Fitting a nanobody to ribosomal protein bL21

How can one binder satisfy exposed strand backbone, greasy side chains and nearby positive charges all at once? That is the problem at this site on large ribosomal subunit protein bL21, from Bacteria candidate phyla. Every structure and binding effect here comes from computation rather than measurement.

Target sequence: MSKYAIIQLQGKQLRVSENDKVIVDRVETEPGKILEVSEVLLVVDGDQRQIGQPLVAGAKVSLKVESHGQGEKLRVFKYKSKSRYRRTQGHRQQQSTLTVAKIAA

Starting nanobody: EVQLVESGGGLVQPGRSLTLSCAASGFISYNDLVGWYRQAPGKQRELVAAIIGSEPIYADSVKGRFTISRDNAKNSIYLQMNSLRPEDTALYYCAIWPDEYEGGPPVATEVYWGQGTQVTVSS

Numbering is sequential along each chain, not an antibody scheme, and residues are the nanobody's unless marked as the target's. Initially, CDR3 pairs its backbone with target Q13, R15 and K21, while CDR2 lies against target Y4, L42 and R49. Each variant is built on and compared with the reference, the best design so far.

1. Problem: What does I52R do in CDR2? Solution: It is predicted to improve binding and becomes the reference. Arginine keeps isoleucine's contact with target Y4, although it brings positive charge near target R15. The nanobody repositions and framework L47 meets target L42, which may outweigh the repulsion.

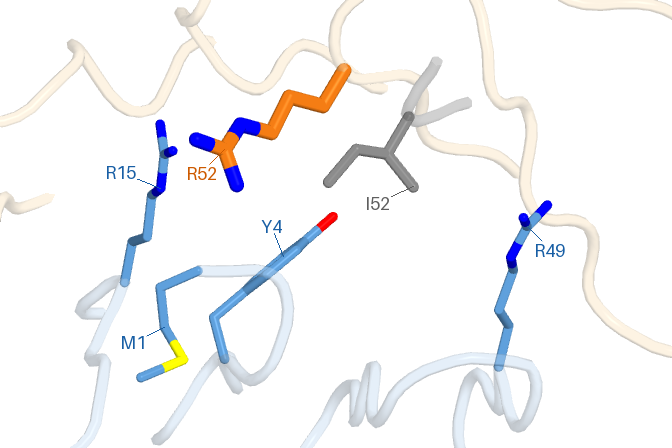
I52R, with the old side chain in gray, the new in orange, and target M1, Y4, R15 and R49 in blue. The close-ups each come from a single predicted structure, whose polar contacts are dashed; the text goes by what most predictions agree on, which may be fewer bonds.

2. Problem: How do N31Q in CDR1 and E100D and E110R in CDR3 fare together? Solution: Predicted affinity falls, so the reference stands. Q31 retains the backbone hydrogen bond to target R15, and residue 100 no longer sits near the similarly charged target D20. However, R110 loses glutamate's packing against target K12 and L14, and the nanobody moves, breaking hydrogen bonds from Y37 to target Q13 and T109 to target R15. No single substitution can be blamed.

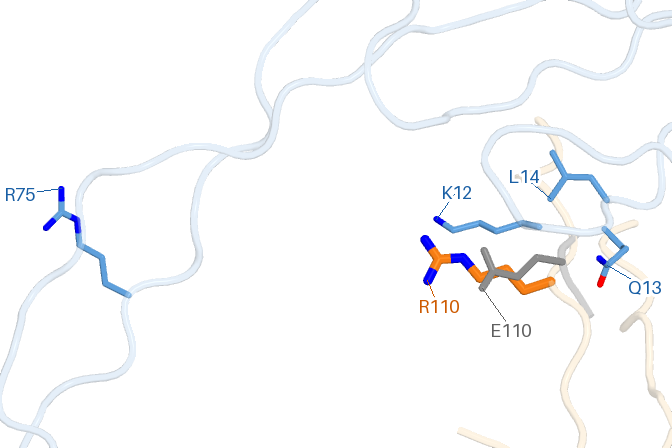
E110R beside target K12, Q13, L14 and R75.

3. Problem: What follows from V111L and Y112D in CDR3? Solution: The pair is computed to be highly unfavorable and is dropped. V111 had paired its backbone with target Q13 and rested against it, while Y112 only grazed target R84. The variant cannot be placed reliably, leaving its contacts unknown.

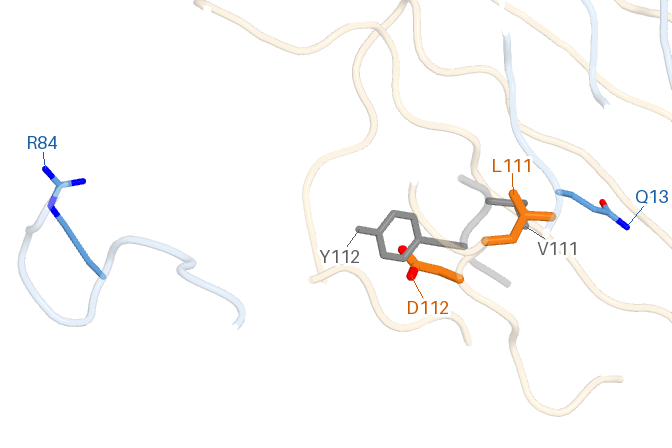
V111L and Y112D with target Q13 and R84.

4. Problem: What happens with R52V and E110L? Solution: The variant is far less likely to bind, by the model, and is discarded. In the reference, R52 lies against target Y4, and E110 against target K12 and L14. No trustworthy complex emerges, so either substitution, or both, could be responsible.

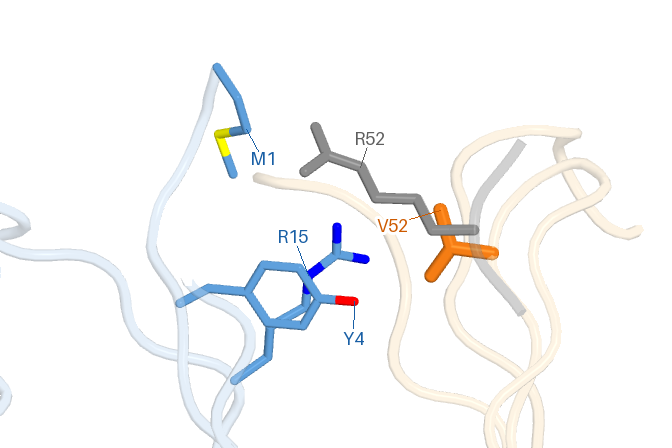
R52V near target M1, Y4 and R15.

5. Problem: How does R52Q compare? Solution: It is predicted to diminish binding, and arginine stays. Glutamine still touches target Y4, adds a hydrogen bond to it and removes the charge near target R15. Losses elsewhere may cost more: L33 leaves target R15, L47 leaves target L42, and W97 loses its hydrogen bond to the backbone of target Q13.

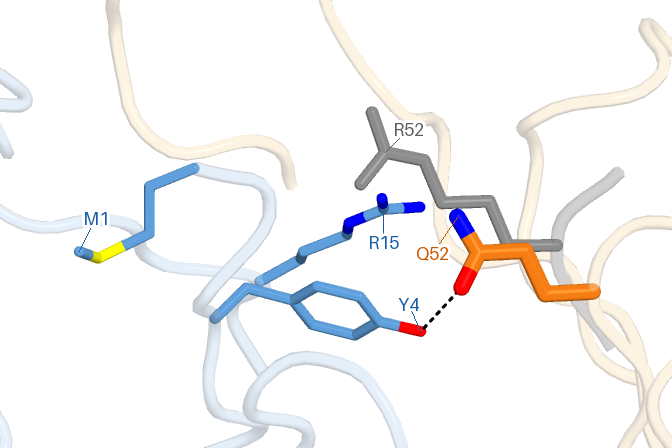
R52Q near target M1, Y4 and R15.

6. Problem: What comes of combining R52Y, E100H and A108E? Solution: Predicted affinity hardly changes, and the reference remains. Y52 contacts target S2 as well as target Y4, and H100 replaces repulsion from target D20 with a hydrogen bond. In CDR3, E108 forms salt bridges with target K12, K73 and R75. Yet residues 106 and 108 both lose backbone pairing with target K21, which may cancel these gains.

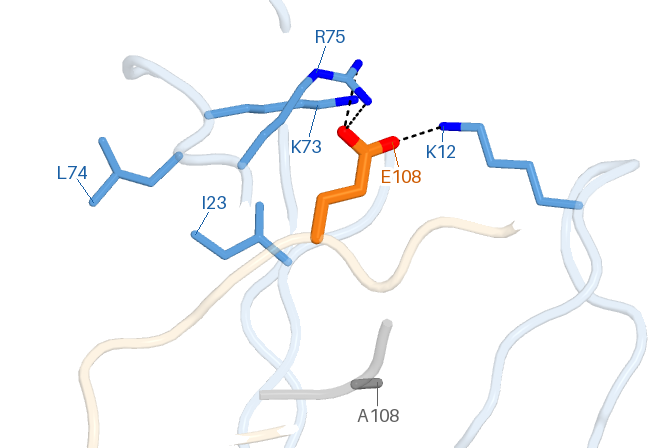
A108E with target K12, K73 and R75, the old binder overlaid on the new pose.

7. Problem: What does Y112D do alone? Solution: It is predicted to impair binding and is not kept. Tyrosine's faint contact with target R84 disappears and the nanobody shifts, though so small a contact hardly explains the result. The loss is milder than in variant 3, suggesting that V111L added harm there.

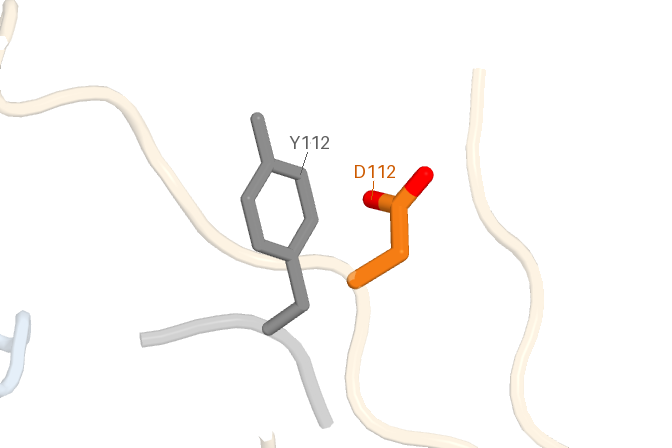
Y112D, the old binder overlaid on the new pose, with no target residue close enough to draw.

8. Problem: How do V34A in CDR1 and I57V in CDR2 fare? Solution: Predicted affinity rises, and both are carried forward. Residue 34 has no lasting target contact in either form. V57 keeps isoleucine's contacts with target R49 and I51 and adds target L42 and Q50. A59 also reaches target I51, although N31 loses its bond to target R15. Valine may let CDR2 settle closer, but its effect is not separated from that of V34A.

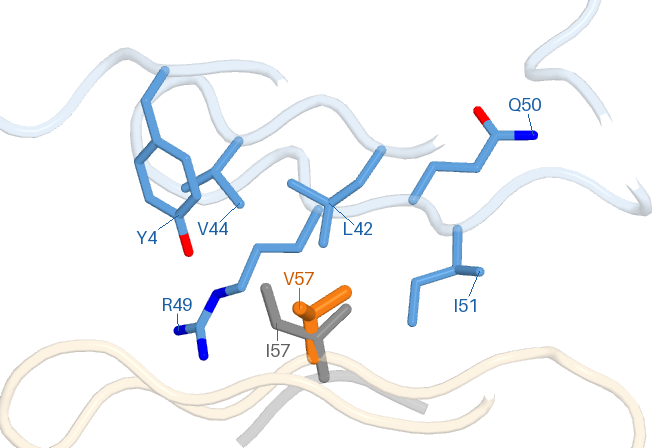
I57V among target L42, R49, Q50 and I51.

9. Problem: What is the effect of V111A? Solution: This substitution is predicted to boost binding and joins the reference. Alanine makes the same backbone hydrogen bond with target Q13 as valine, so the contacts do not explain the gain. A small side chain may simply suit this strand pairing.

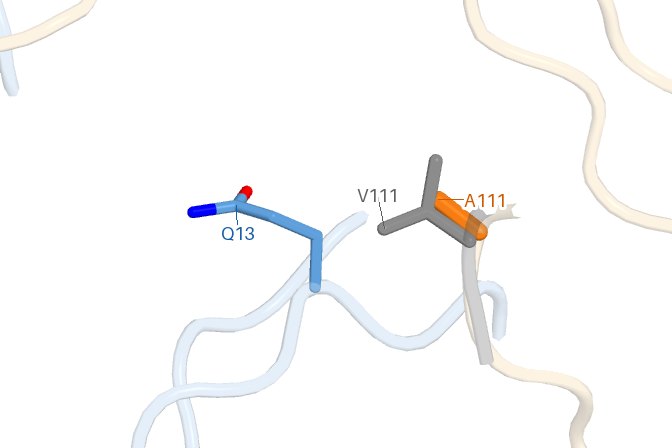
V111A beside target Q13.

10. Problem: What do Y30D in CDR1 and P105V and T109S in CDR3 do together? Solution: The combination is computed to be favorable and becomes the reference. Residue 30 remains without a stable contact, while V105 now brushes target K21. S109 keeps backbone pairing with target R15 but lacks threonine's additional hydrogen bond to it. The backbones of N31 and W97 gain bonds to target R15, and R52 bonds to the backbone of target S2. These may explain the gain, which belongs to the trio jointly.

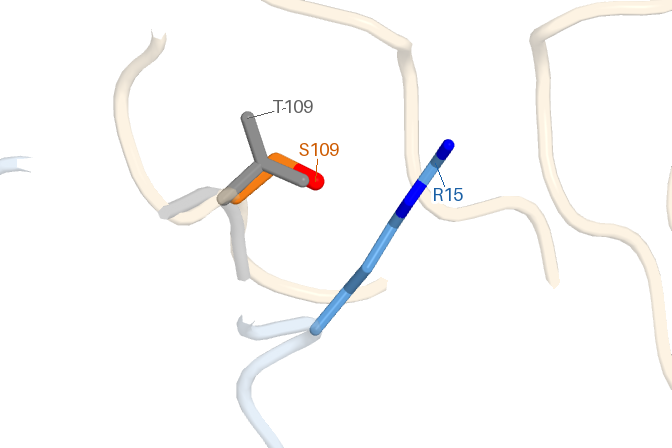
T109S beside target R15.

11. Problem: What happens with P106K in CDR3? Solution: Predicted binding is about level, so proline stays. Lysine preserves the backbone bond with target K21 and leans against target D20, but also approaches the positive target R15. Attraction and repulsion may balance.

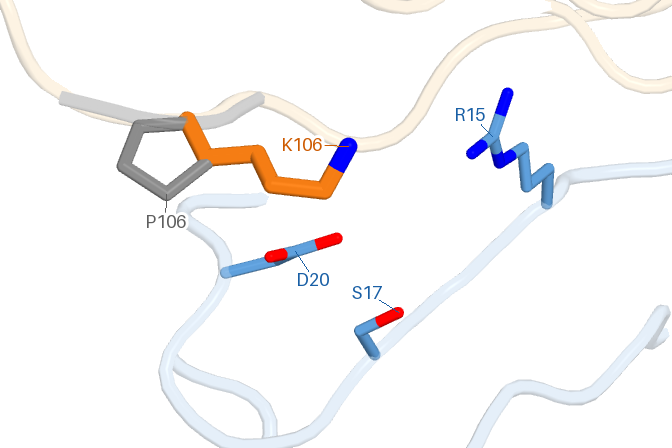
P106K with target R15, S17 and D20.

12. Problem: How does L33S in CDR1 compare? Solution: It is computed to be roughly neutral and is not adopted. Leucine touches target Y4, I6 and R15, whereas serine reaches only the last, adding a hydrogen bond. D99 gains a salt bridge to target R15, perhaps helping offset the lost packing and the hydrogen bonds lost by R52, D60 and W97.

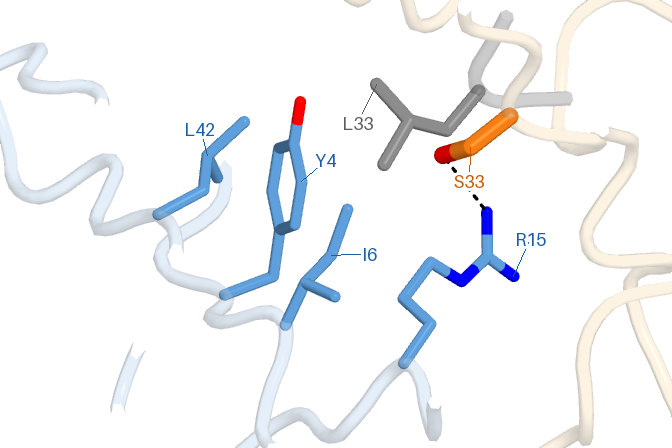
L33S among target Y4, I6, R15 and L42.

13. Problem: What follows from A50M in CDR2? Solution: Predicted affinity falls steeply, and alanine is retained. A50 sits just within reach of target L42 and I51. The variant yields no dependable binding arrangement, possibly because methionine is too bulky for that gap, despite its hydrophobic neighbors.

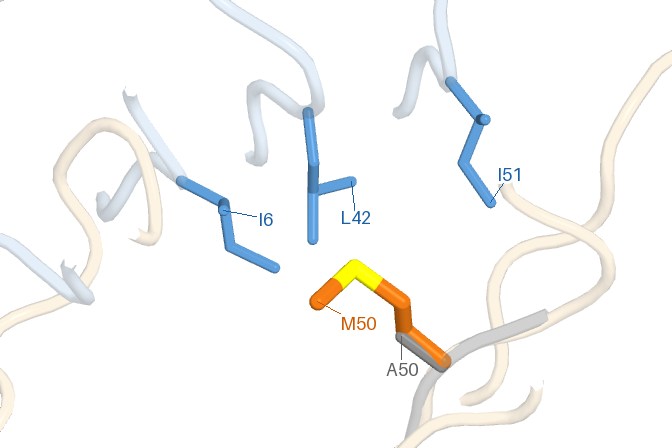
A50M overlaid on the earlier pose, with target I6, L42 and I51.

14. Problem: What does R52L do? Solution: The variant is about as likely to bind, by the model, and the reference stands. Leucine keeps the contact with target Y4. Hydrogen bonds from residue 52 to target S2 and D60 to target Q53 disappear, but so does the charge near target R15, perhaps an even trade.

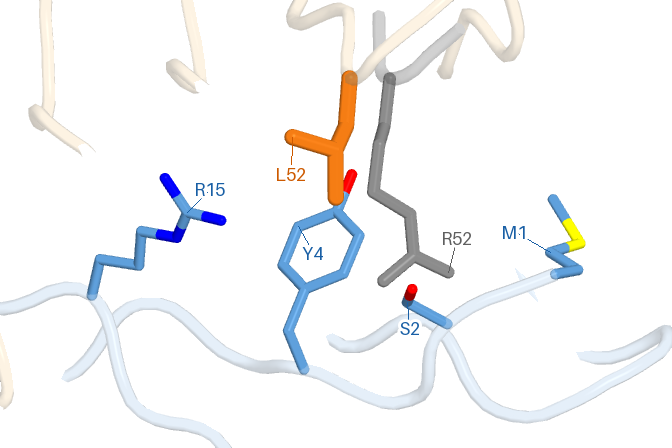
R52L near target M1, S2, Y4 and R15.

15. Problem: What comes of V57E with S109D? Solution: Together they are predicted to impair binding severely, and neither is kept. V57 had nestled among target L42, R49, Q50 and I51, and S109 had paired with target R15. No reliable complex is found. Burying a carboxylate beside hydrophobic groups could be costly, but S109D may also contribute.

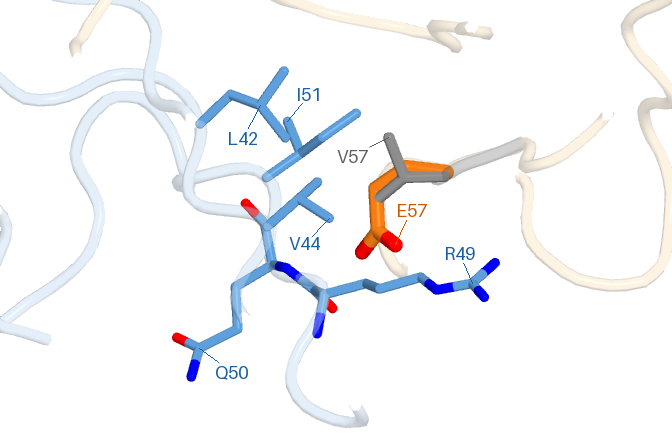
V57E overlaid on the earlier pose, with target L42, R49, Q50 and I51.

16. Problem: How do N31S, S109R and A111W fare? Solution: The set is computed to be strongly unfavorable, leaving the reference unchanged. S31 keeps its backbone bond to target R15. R109 only skims the target, and W111 touches and hydrogen-bonds to target Q13, but both positions lose backbone pairing. The nanobody moves, and V57 leaves target Q50 and I51. Added bulk may pry the strands apart, outweighing new salt bridges from D99 to target R15 and E110 to target K12.

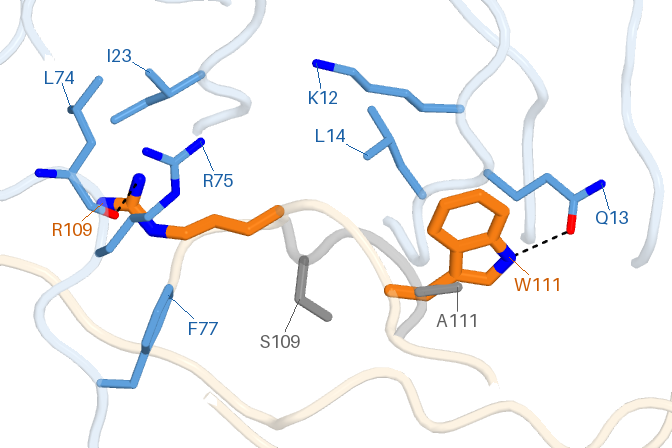
S109R and A111W with target K12, Q13, L14 and I23, the old binder overlaid on the new pose.

17. Problem: What is the effect of V57K? Solution: It is predicted to diminish binding greatly, so valine stays. Lysine still touches target R49 and I51 but trades target L42 and Q50 for target V44. Hydrogen bonds from P56 to target R49 and R52 to target S2 vanish. A long, positive side chain probably fits poorly between hydrophobic groups and the positive target R49.

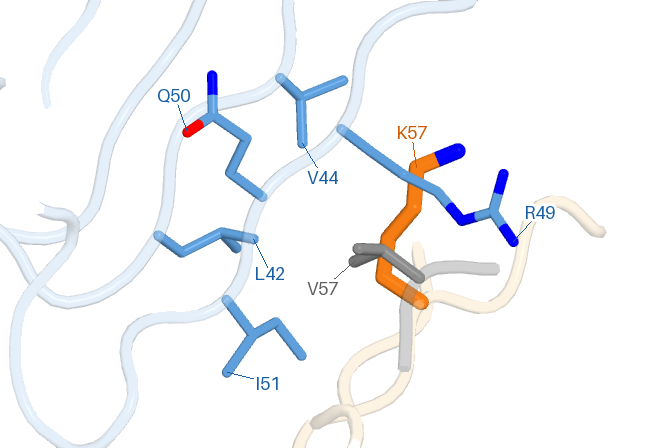
V57K among target L42, V44, R49, Q50 and I51.

The best design overall is variant 10, carrying Y30D, V34A, I52R, I57V, P105V, T109S and V111A. Its predicted binding is far better than the starting nanobody's, and its interface is modelled with confidence.

Final sequence: EVQLVESGGGLVQPGRSLTLSCAASGFISDNDLAGWYRQAPGKQRELVAAIRGSEPVYADSVKGRFTISRDNAKNSIYLQMNSLRPEDTALYYCAIWPDEYEGGVPVASEAYWGQGTQVTVSS

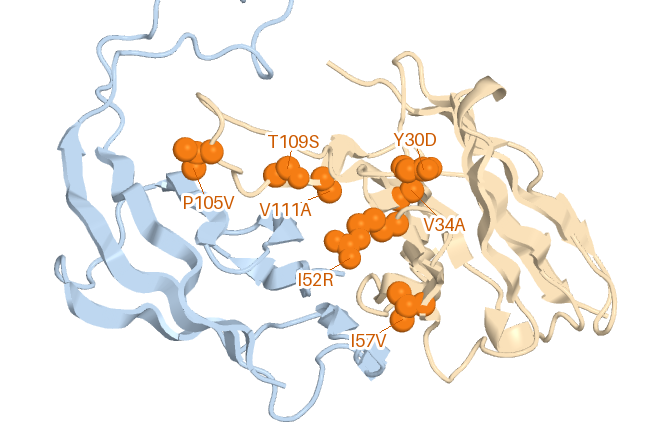
The final complex, with the target pale blue, the nanobody pale orange and side chains that differ from the start as orange spheres.

What does this target want from a binder? The predictions favor CDR3 backbone pairing: P106 and A108 with target K21, S109 with target R15, and A111 with target Q13. Small side chains appear to suit 109 and 111, with direct evidence for alanine at 111. Around them, W97 covers target I6, L14 and R15, E110 rests against target K12 and L14, and Y37 and W113 meet target Q13.

Near target L42 and I51, the predictions favor compact, nonpolar residues, with alanine at 50 and valine at 57 beside L47. Against target Y4, arginine at 52 outperforms isoleucine and glutamine, but leucine does about as well, so the charge seems dispensable. The predictions discourage bulk at 50, charge at 57, aspartate at 112 and probably large residues at 109 and 111. Variants that gain salt bridges while losing backbone pairing show no predicted advantage.